Client: The target is a YCII-related domain-containing protein from an unclassified Mesorhizobium: MSTFREAVHASEQESTQGMLGLLVYALLLEKTPLWNEDAGGRIARIGEHIGYYAELERQNKVFLAGPFVDDPDHPDGMILLKVASEAEAHEIAQGDIFHVLKYRTYRVRPWLINKGALDLSVHFSDRSFNLA

The starting nanobody, numbered sequentially rather than by an antibody scheme, is: QVQLVESGGGLVQAGGSLRLSCAASGSISRILIMGWYRQAPGKERELVAAITSSGKIVYADSVKGRFTISRDNAKNTVYLQMNSLKPEDTAVYYCNFEALPKPGGWRNEYDYWGKGTPVTVSS

In silico complex, binder last:
């Protein structure tokens, strides 16, 4: 069976040594006209939609997710999935009730994360953390 | 090339029943969502029912309790049993499949539609 590792040739692996090299699958989400035309039906299902990705996050399958905020009335969004294959990313996207009911459609793009930085403050006494 | 072929439409009296079927022809990957939509003259296309490969089923409120969707994965076929038909159910009915994109194919090609089968319910 072909895997992503086989598609990433040895020369590429050597050139990215020391980089993060985290493969994620970006779901680029776009609303359809139904998003606004059936807002009542969509709102009735928002709890199922939110719960679906919250459970995937608990399984460590969601790396980052959020709406694009350049159009607050018609928010497209992006979800970065840490999953084993592009097929799994499609299965996840097509399992979302907002997709099943055609309020949104999606595209999958594999994205190799090589760089980034994260600042984390952990507060022992109240067992909290902050991201900056 | 994938083609979806609907059958089972026609003319029926109010209170009657019809069973629609839709099968994929050609080479198609595993189908994750099968659905039925309808469009009456002068109206927008609307969902009737959908069934996912995990067994989740959704019905439009207007058909709950009267229509039943089912699927046969071995035949790549979806069915819609329509009971207690009303004149308001008159429309062209379309099937819709969403499948995994083929390996080595176009990354985001997953959505397929049938040509539609007309259903007329007379009073």
């Amino acid at each position: 069976m072909s895997t992503f590792r086989e598609a990433v040739h040895a020369s590429e692996q050597e050139s990215t040594q020391g980089m993060l090299g985290l493969l994620v699958y970006a779901l680029l989400l776009e609303k359809t006209p139904l998003w606004n035309e059936d807002a009542g039906g969509r709102i009735a299902r928002i709890g199922e939609h939110i719960g679906y990705y919250a459970e995937l996050e608990r399984q460590n399958k969601v790396f980052l997710a959020g709406p694009f905020v350049d159009d607050p009335d018609h928010p497209d969004g992006m979800i970065l999935l840490k999953v084993a294959s592009e097929a799994e990313a499609h299965e996840i996207a097509q399992g979302d009730i907002f997709h099943v009911l055609k309020y949104r459609t999606y595209r999958v793009r594999p994205w190799l994360i090589n760089k980034g930085a994260l600042d984390l403050s952990v507060h022992f006494s109240d067992r909290s953390f902050n991201l900056a | 090339q994938v083609q979806l072929v609907e059958s089972g439409g026609g003319l029926v009296q109010a209170g009657g029943s019809l069973r629609l079927s839709c099968a994929a022809s050609g080479s198609i990957s595993r189908i994750l969502i099968m659905g039925w939509y309808r469009q009456a003259p002068g109206k927008e296309r609307e969902l009737v029912a959908a069934i996912t490969s995990s067994g989740k089923i959704v019905y439009a409120d207007s058909v709950k309790g009267r229509f039943t969707i089912s699927r046969d994965n071995a035949k790549n076929t979806v069915y819609l049993q329509m009971n207690s038909l009303k004149p308001e159910d008159t429309a062209v009915y379309y099937c819709n499949f969403e499948a995994l994109p083929k390996p080595g194919g176009w990354r985001n090609e997953y959505d397929y539609w049938g040509k539609g089968t007309p259903v007329t319910v007379s009073s």

Consultant: All structures and binding outcomes here are computed predictions, and none has been measured.

Client: The first trial is p.Ala99Glu in CDR3, where the alanine's backbone hydrogen-bonds to target Gln94. What happens?

Consultant: Predicted binding is reduced. Glutamate only grazes Gln94, and binder Tyr110 stops packing against target His99 and Tyr106. A charge here may unsettle the loop.

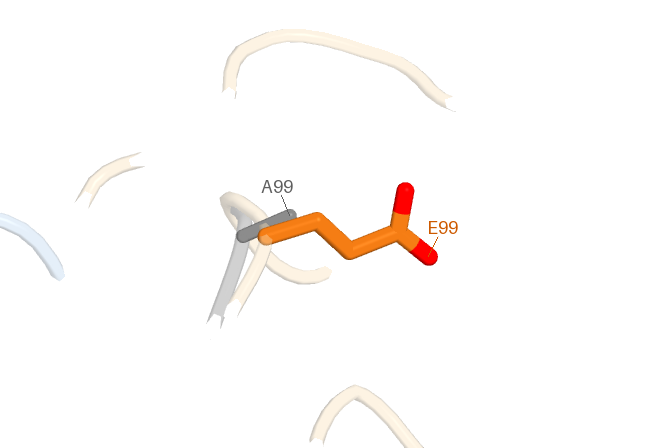
The p.Ala99Glu site, with no target residue near enough to draw; close-ups show old side chains gray, new ones orange and target residues blue. Each close-up shows one of several predicted models, with close polar atoms joined by dashes; some don't hold up in repeat predictions, and the text doesn't count them.

Client: What about p.Leu32Ile/p.Asn96Ser/p.Arg107Trp? On the target, Leu32 packs against Glu91 and Gln94, Asn96 hydrogen-bonds to Lys102, and Arg107 contacts Glu86, His90 and Pro110.

Consultant: This variant is predicted to bind far worse, with no reliable placement. Several contacts are disturbed together, so no single replacement can be blamed.

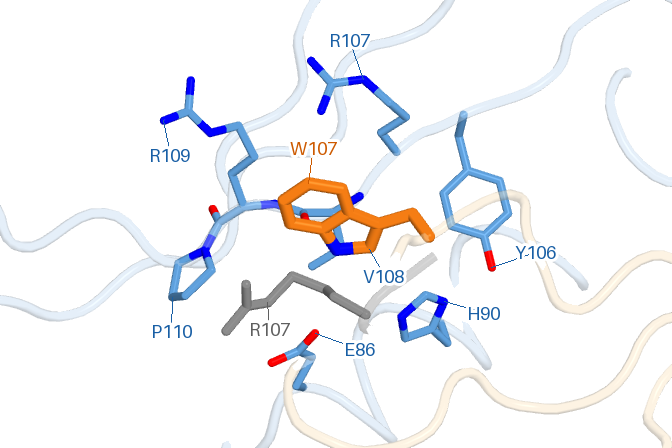
p.Arg107Trp overlaid on the earlier pose, near target Glu86, His90 and Pro110.

Client: And p.Arg30Leu/p.Tyr59Phe/p.Arg107Gly? Arg30 in CDR1 and Arg107 form salt bridges with target Glu91 and Glu86, respectively; Tyr59 in CDR2 has no stable contact.

Consultant: Predicted binding is improved, making this the best design so far. The pose shifts: Gly107 hydrogen-bonds through its backbone to target Thr105 and Tyr106, Phe59's backbone reaches target Arg45, and Leu30 makes no lasting contact. Binder Val58 gains packing against target Ile97 and Val100. Removing the long arginine may let CDR3 lie against the target strand, though the replacements share the credit.

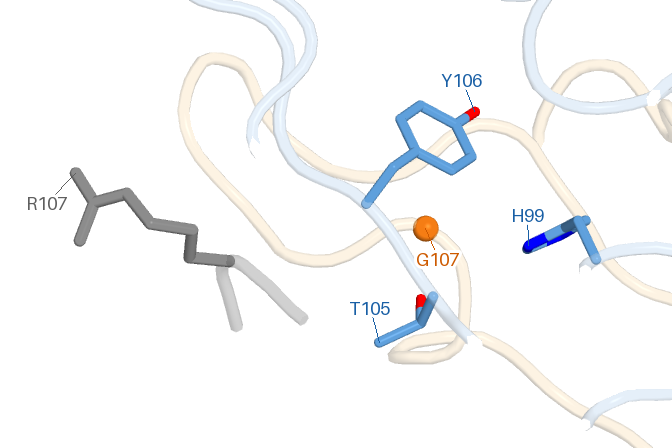
p.Arg107Gly, with the old binder overlaid on the new pose, beside target His99, Thr105 and Tyr106.

Client: From there, how does p.Ser53Ile/p.Leu100Val/p.Gly104Gln fare? Ser53 in CDR2 has no consistent partner. In CDR3, Leu100 rests against target His90, and Gly104 brushes target Arg107 and Val108.

Consultant: Predicted binding is greatly reduced, and the pose becomes uncertain. Valine may be too short, or the larger residues may crowd the interface.

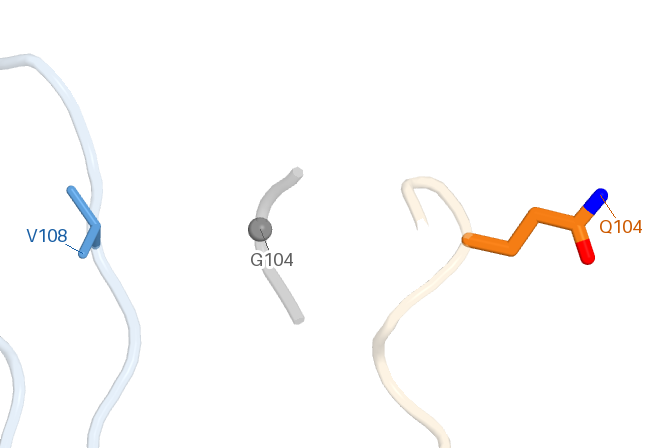
p.Gly104Gln overlaid on the earlier pose, near target Val108.

Client: Next is p.Ile33Arg/p.Glu98Gly. Ile33 in CDR1 packs against target Gln94 and Val100. Glu98 in CDR3 hydrogen-bonds to target His99 and pairs with Lys102.

Consultant: The pair is predicted to bind much worse, without a dependable pose. Putting charge into a hydrophobic contact and removing a polar anchor could each be costly.

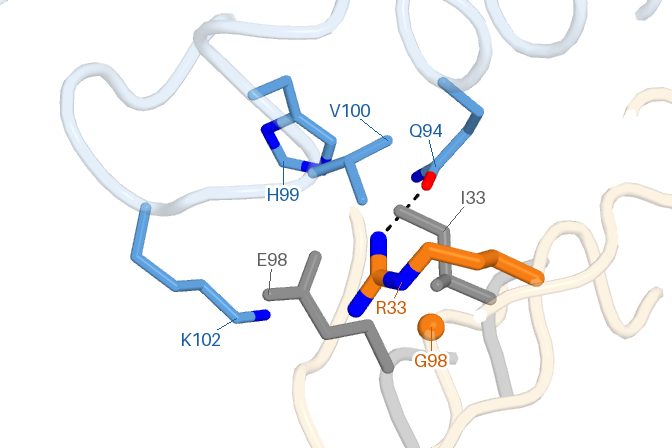
p.Ile33Arg/p.Glu98Gly with target Gln94, His99, Val100 and Lys102.

Client: What does p.Asp111Pro do? This CDR3 aspartate forms a salt bridge with target Lys102.

Consultant: It sharply reduces predicted binding. Proline keeps no regular target contact, and its rigid ring and missing backbone NH may also distort the base of the loop.

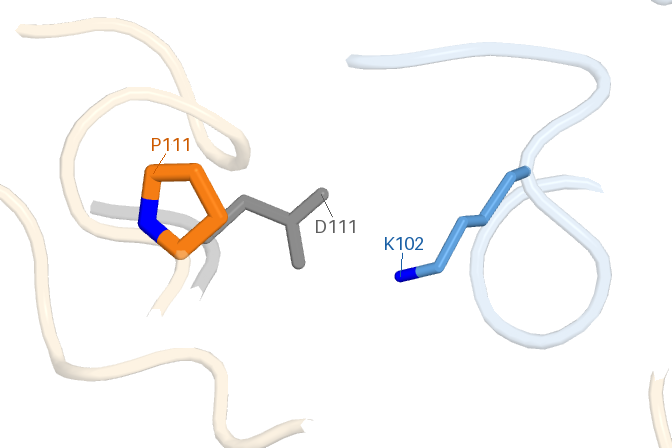
p.Asp111Pro beside target Lys102.

Client: And p.Gly107Ser, where the glycine's backbone bonds to target Thr105 and Tyr106?

Consultant: Predicted binding is improved, and serine is carried forward. It keeps the backbone pairing with target Tyr106, packs against that residue and adds a side-chain hydrogen bond to its backbone. Binder Trp106 also gains target Leu28. A small hydroxyl seems to secure the strand, outweighing the loss of binder Glu98's salt bridge and Asn108's hydrogen bonds to target Thr105.

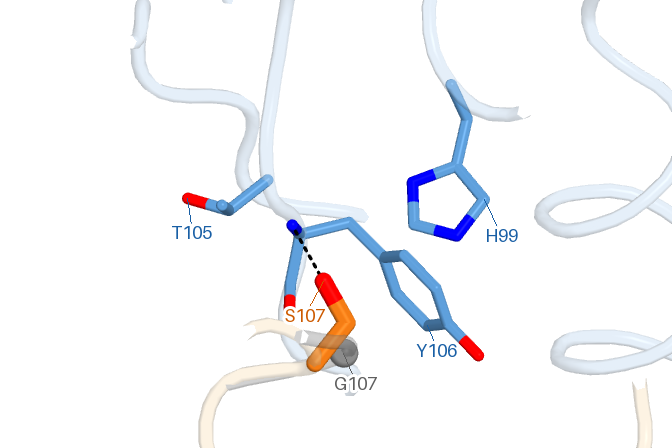
p.Gly107Ser with target His99, Thr105 and Tyr106.

Client: Now p.Lys56Arg/p.Glu98Asp/p.Ser107Tyr. Lys56 in CDR2 packs and hydrogen-bonds at target Gly95, Glu98 does both at His99, and Ser107 holds Tyr106.

Consultant: This combination is predicted to bind far worse, despite new salt bridges from Arg56 to target Glu48 and Asp98 to Lys102. Asp98 loses target His99, and Tyr107 lacks serine's side-chain hydrogen bond. Those losses may matter more than the added charge pairs.

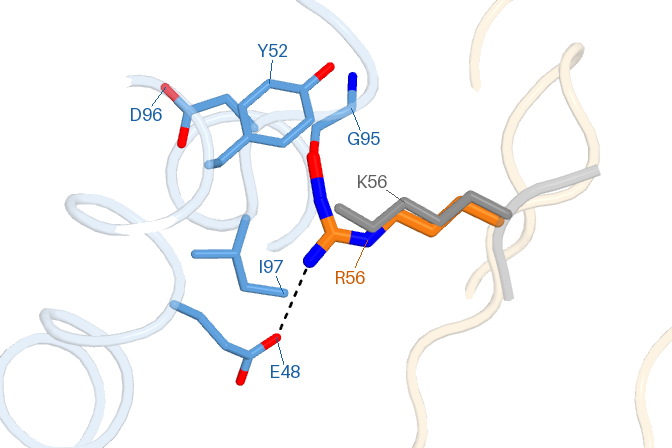
p.Lys56Arg near target Glu48, Gly95 and Ile97.

Client: How about p.Leu32Gln/p.Ala99Leu? Leu32 in CDR1 leans on target Gln94, while Ala99 now has no persistent contact.

Consultant: The variant is predicted to bind better and becomes the best design so far. Gln32 retains the packing and hydrogen-bonds to target Tyr106; Leu99 stays off the target. Binder Gly104 gains a backbone bond to target Arg107, while binder Tyr37 loses its bond to Val100. Glutamine's amide plausibly suits this polar spot, but an indirect contribution from leucine remains possible.

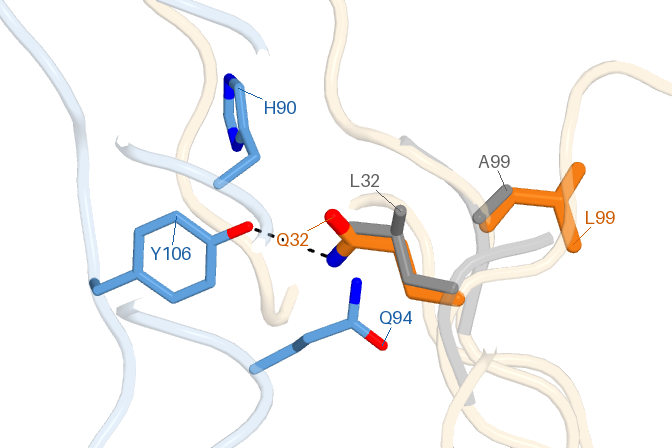
p.Leu32Gln/p.Ala99Leu with target His90, Gln94 and Tyr106.

Client: What about p.Lys56Arg alone? In this design, the lysine contacts target Gly95 and forms a salt bridge with Glu48.

Consultant: Predicted binding is essentially unchanged, so lysine stays. Arginine preserves the salt bridge and the hydrogen bond to Gly95, with its packing moving to target Ile97. Either long, positive side chain appears adequate.

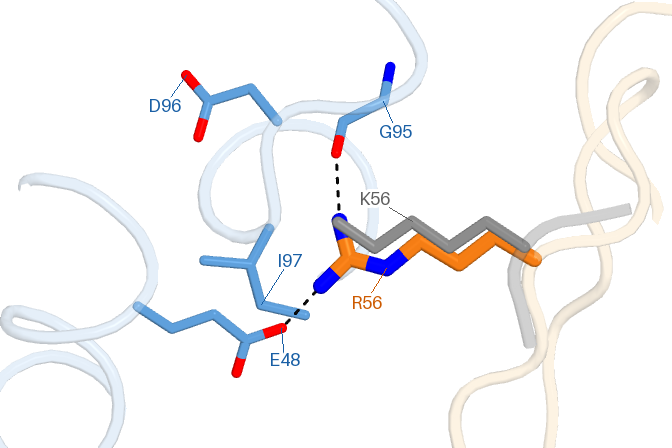
p.Lys56Arg with target Glu48, Gly95, Asp96 and Ile97.

Client: And p.Asp111Tyr, at the aspartate paired with target Lys102?

Consultant: Again, predicted binding is about the same, and aspartate is retained. Tyrosine packs against Lys102, which apparently compensates for the salt bridge.

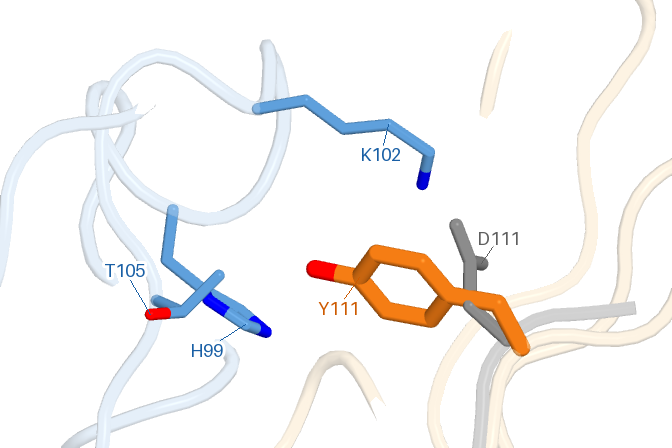
p.Asp111Tyr with target His99, Lys102 and Thr105.

Client: Then comes p.Leu100Met/p.Asp111Ser. Leu100 packs against target His90, and Asp111 pairs with Lys102.

Consultant: Predicted binding is reduced. Methionine still meets His90, but serine scarcely reaches Lys102, and binder Ser53 loses its backbone bond to target Gln94. Serine offers neither charge nor much packing, a likely cost, although methionine may contribute.

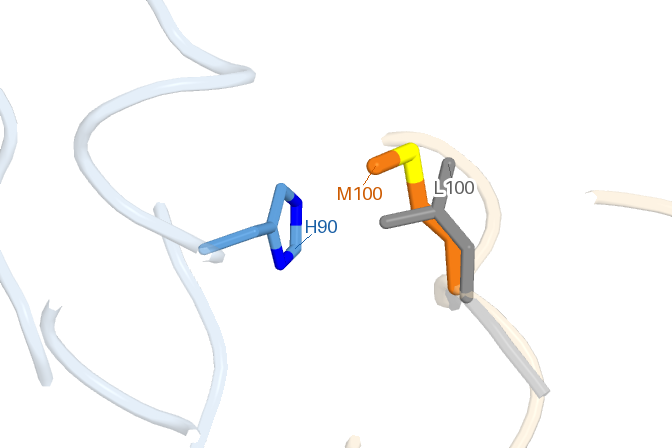
p.Leu100Met beside target His90.

Client: What follows from p.Val58Lys/p.Ser107Tyr/p.Asn108Leu? Val58 sits against target Ile97 and Val100, Ser107 bonds to Tyr106, and Asn108 touches Thr105.

Consultant: Predicted binding is heavily reduced, with no trustworthy arrangement. Lysine would bring charge to a hydrophobic patch, and tyrosine again removes serine's small hydrogen-bonding side chain, but their effects cannot be separated from leucine's.

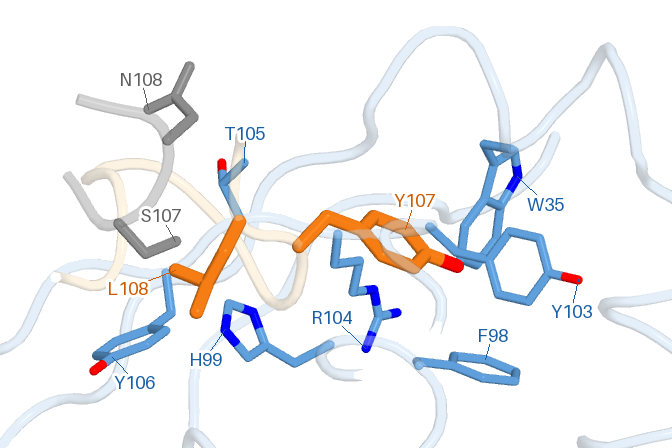
p.Ser107Tyr/p.Asn108Leu overlaid on the earlier pose, near target His99, Thr105 and Tyr106.

Client: And p.Ser53Glu/p.Asn96Trp? Ser53 now hydrogen-bonds to target Gln94 through both backbone and side chain, and Asn96 in CDR3 bonds to Lys102.

Consultant: This one is predicted to bind much worse and cannot be placed with confidence. Both replacements enlarge compact polar residues, perhaps beyond the available room.

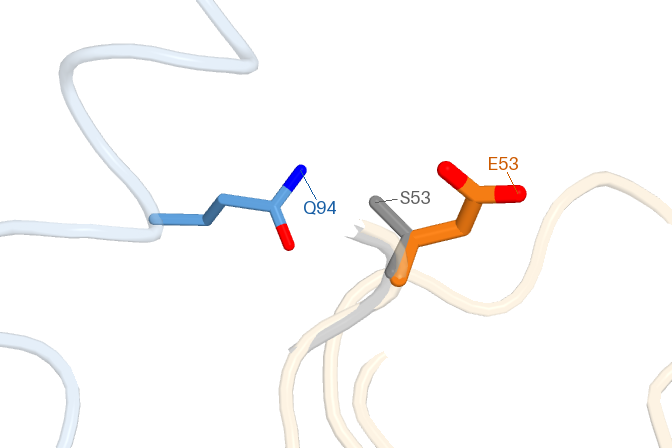
p.Ser53Glu overlaid on the earlier pose, beside target Gln94.

Client: What about p.Ser107Asp, at the serine that packs against and hydrogen-bonds to target Tyr106?

Consultant: Predicted binding is reduced. Aspartate keeps those contacts and adds packing against target Thr105, but binder Glu98 stops packing on target His99, and Gly104 loses its bond to target Arg107. The added charge or bulk may displace the surrounding loop.

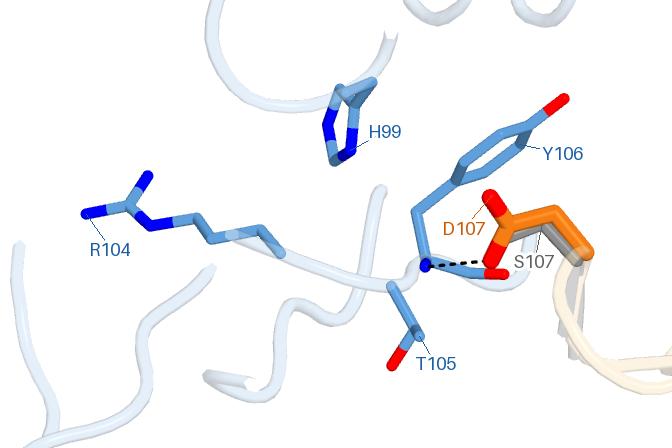
p.Ser107Asp with target His99, Arg104, Thr105 and Tyr106.

Client: Which design is best overall?

Consultant: The one carrying p.Arg30Leu/p.Leu32Gln/p.Tyr59Phe/p.Ala99Leu/p.Arg107Ser. It has a confidently modelled interface and is predicted to bind far better than the start: QVQLVESGGGLVQAGGSLRLSCAASGSISLIQIMGWYRQAPGKERELVAAITSSGKIVFADSVKGRFTISRDNAKNTVYLQMNSLKPEDTAVYYCNFELLPKPGGWSNEYDYWGKGTPVTVSS

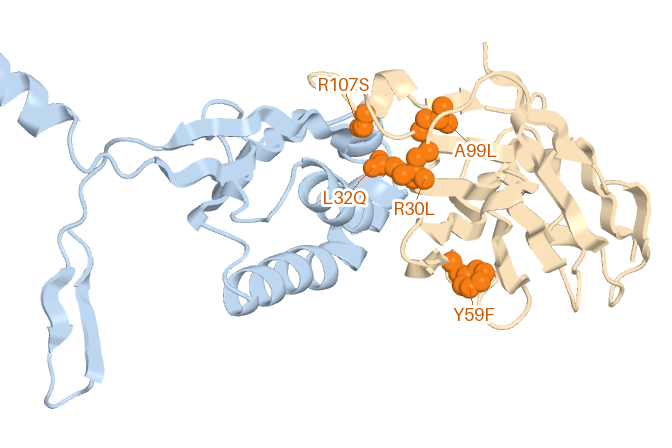
The final complex, with the target pale blue, the binder pale orange and side chains that differ from the start as orange spheres.

Client: What does this target want from a binder?

Consultant: The predictions favor a CDR3 lying along the target strand around Tyr106, with a small, neutral serine at binder position 107 and Trp106 packing broadly beside it. They also favor hydrophobic Ile33 and Val58 against target Val100, Leu100 against His90, and hydrogen bonds from Gln32 to target Tyr106, Ser53 to Gln94, Glu98 to His99 and Asn96 to Lys102. Support for these latter choices comes from modelled contacts and combined replacements, so it is less certain.

Binder position 56 accepts lysine or arginine near target Glu48, and position 111 accepts aspartate or tyrosine against Lys102. The predictions argue against glutamate at binder 99, aspartate at 107 and proline at 111. More tentatively, they discourage charging the hydrophobic contacts or enlarging the compact polar ones. Extra salt bridges alone do not ensure better predicted binding.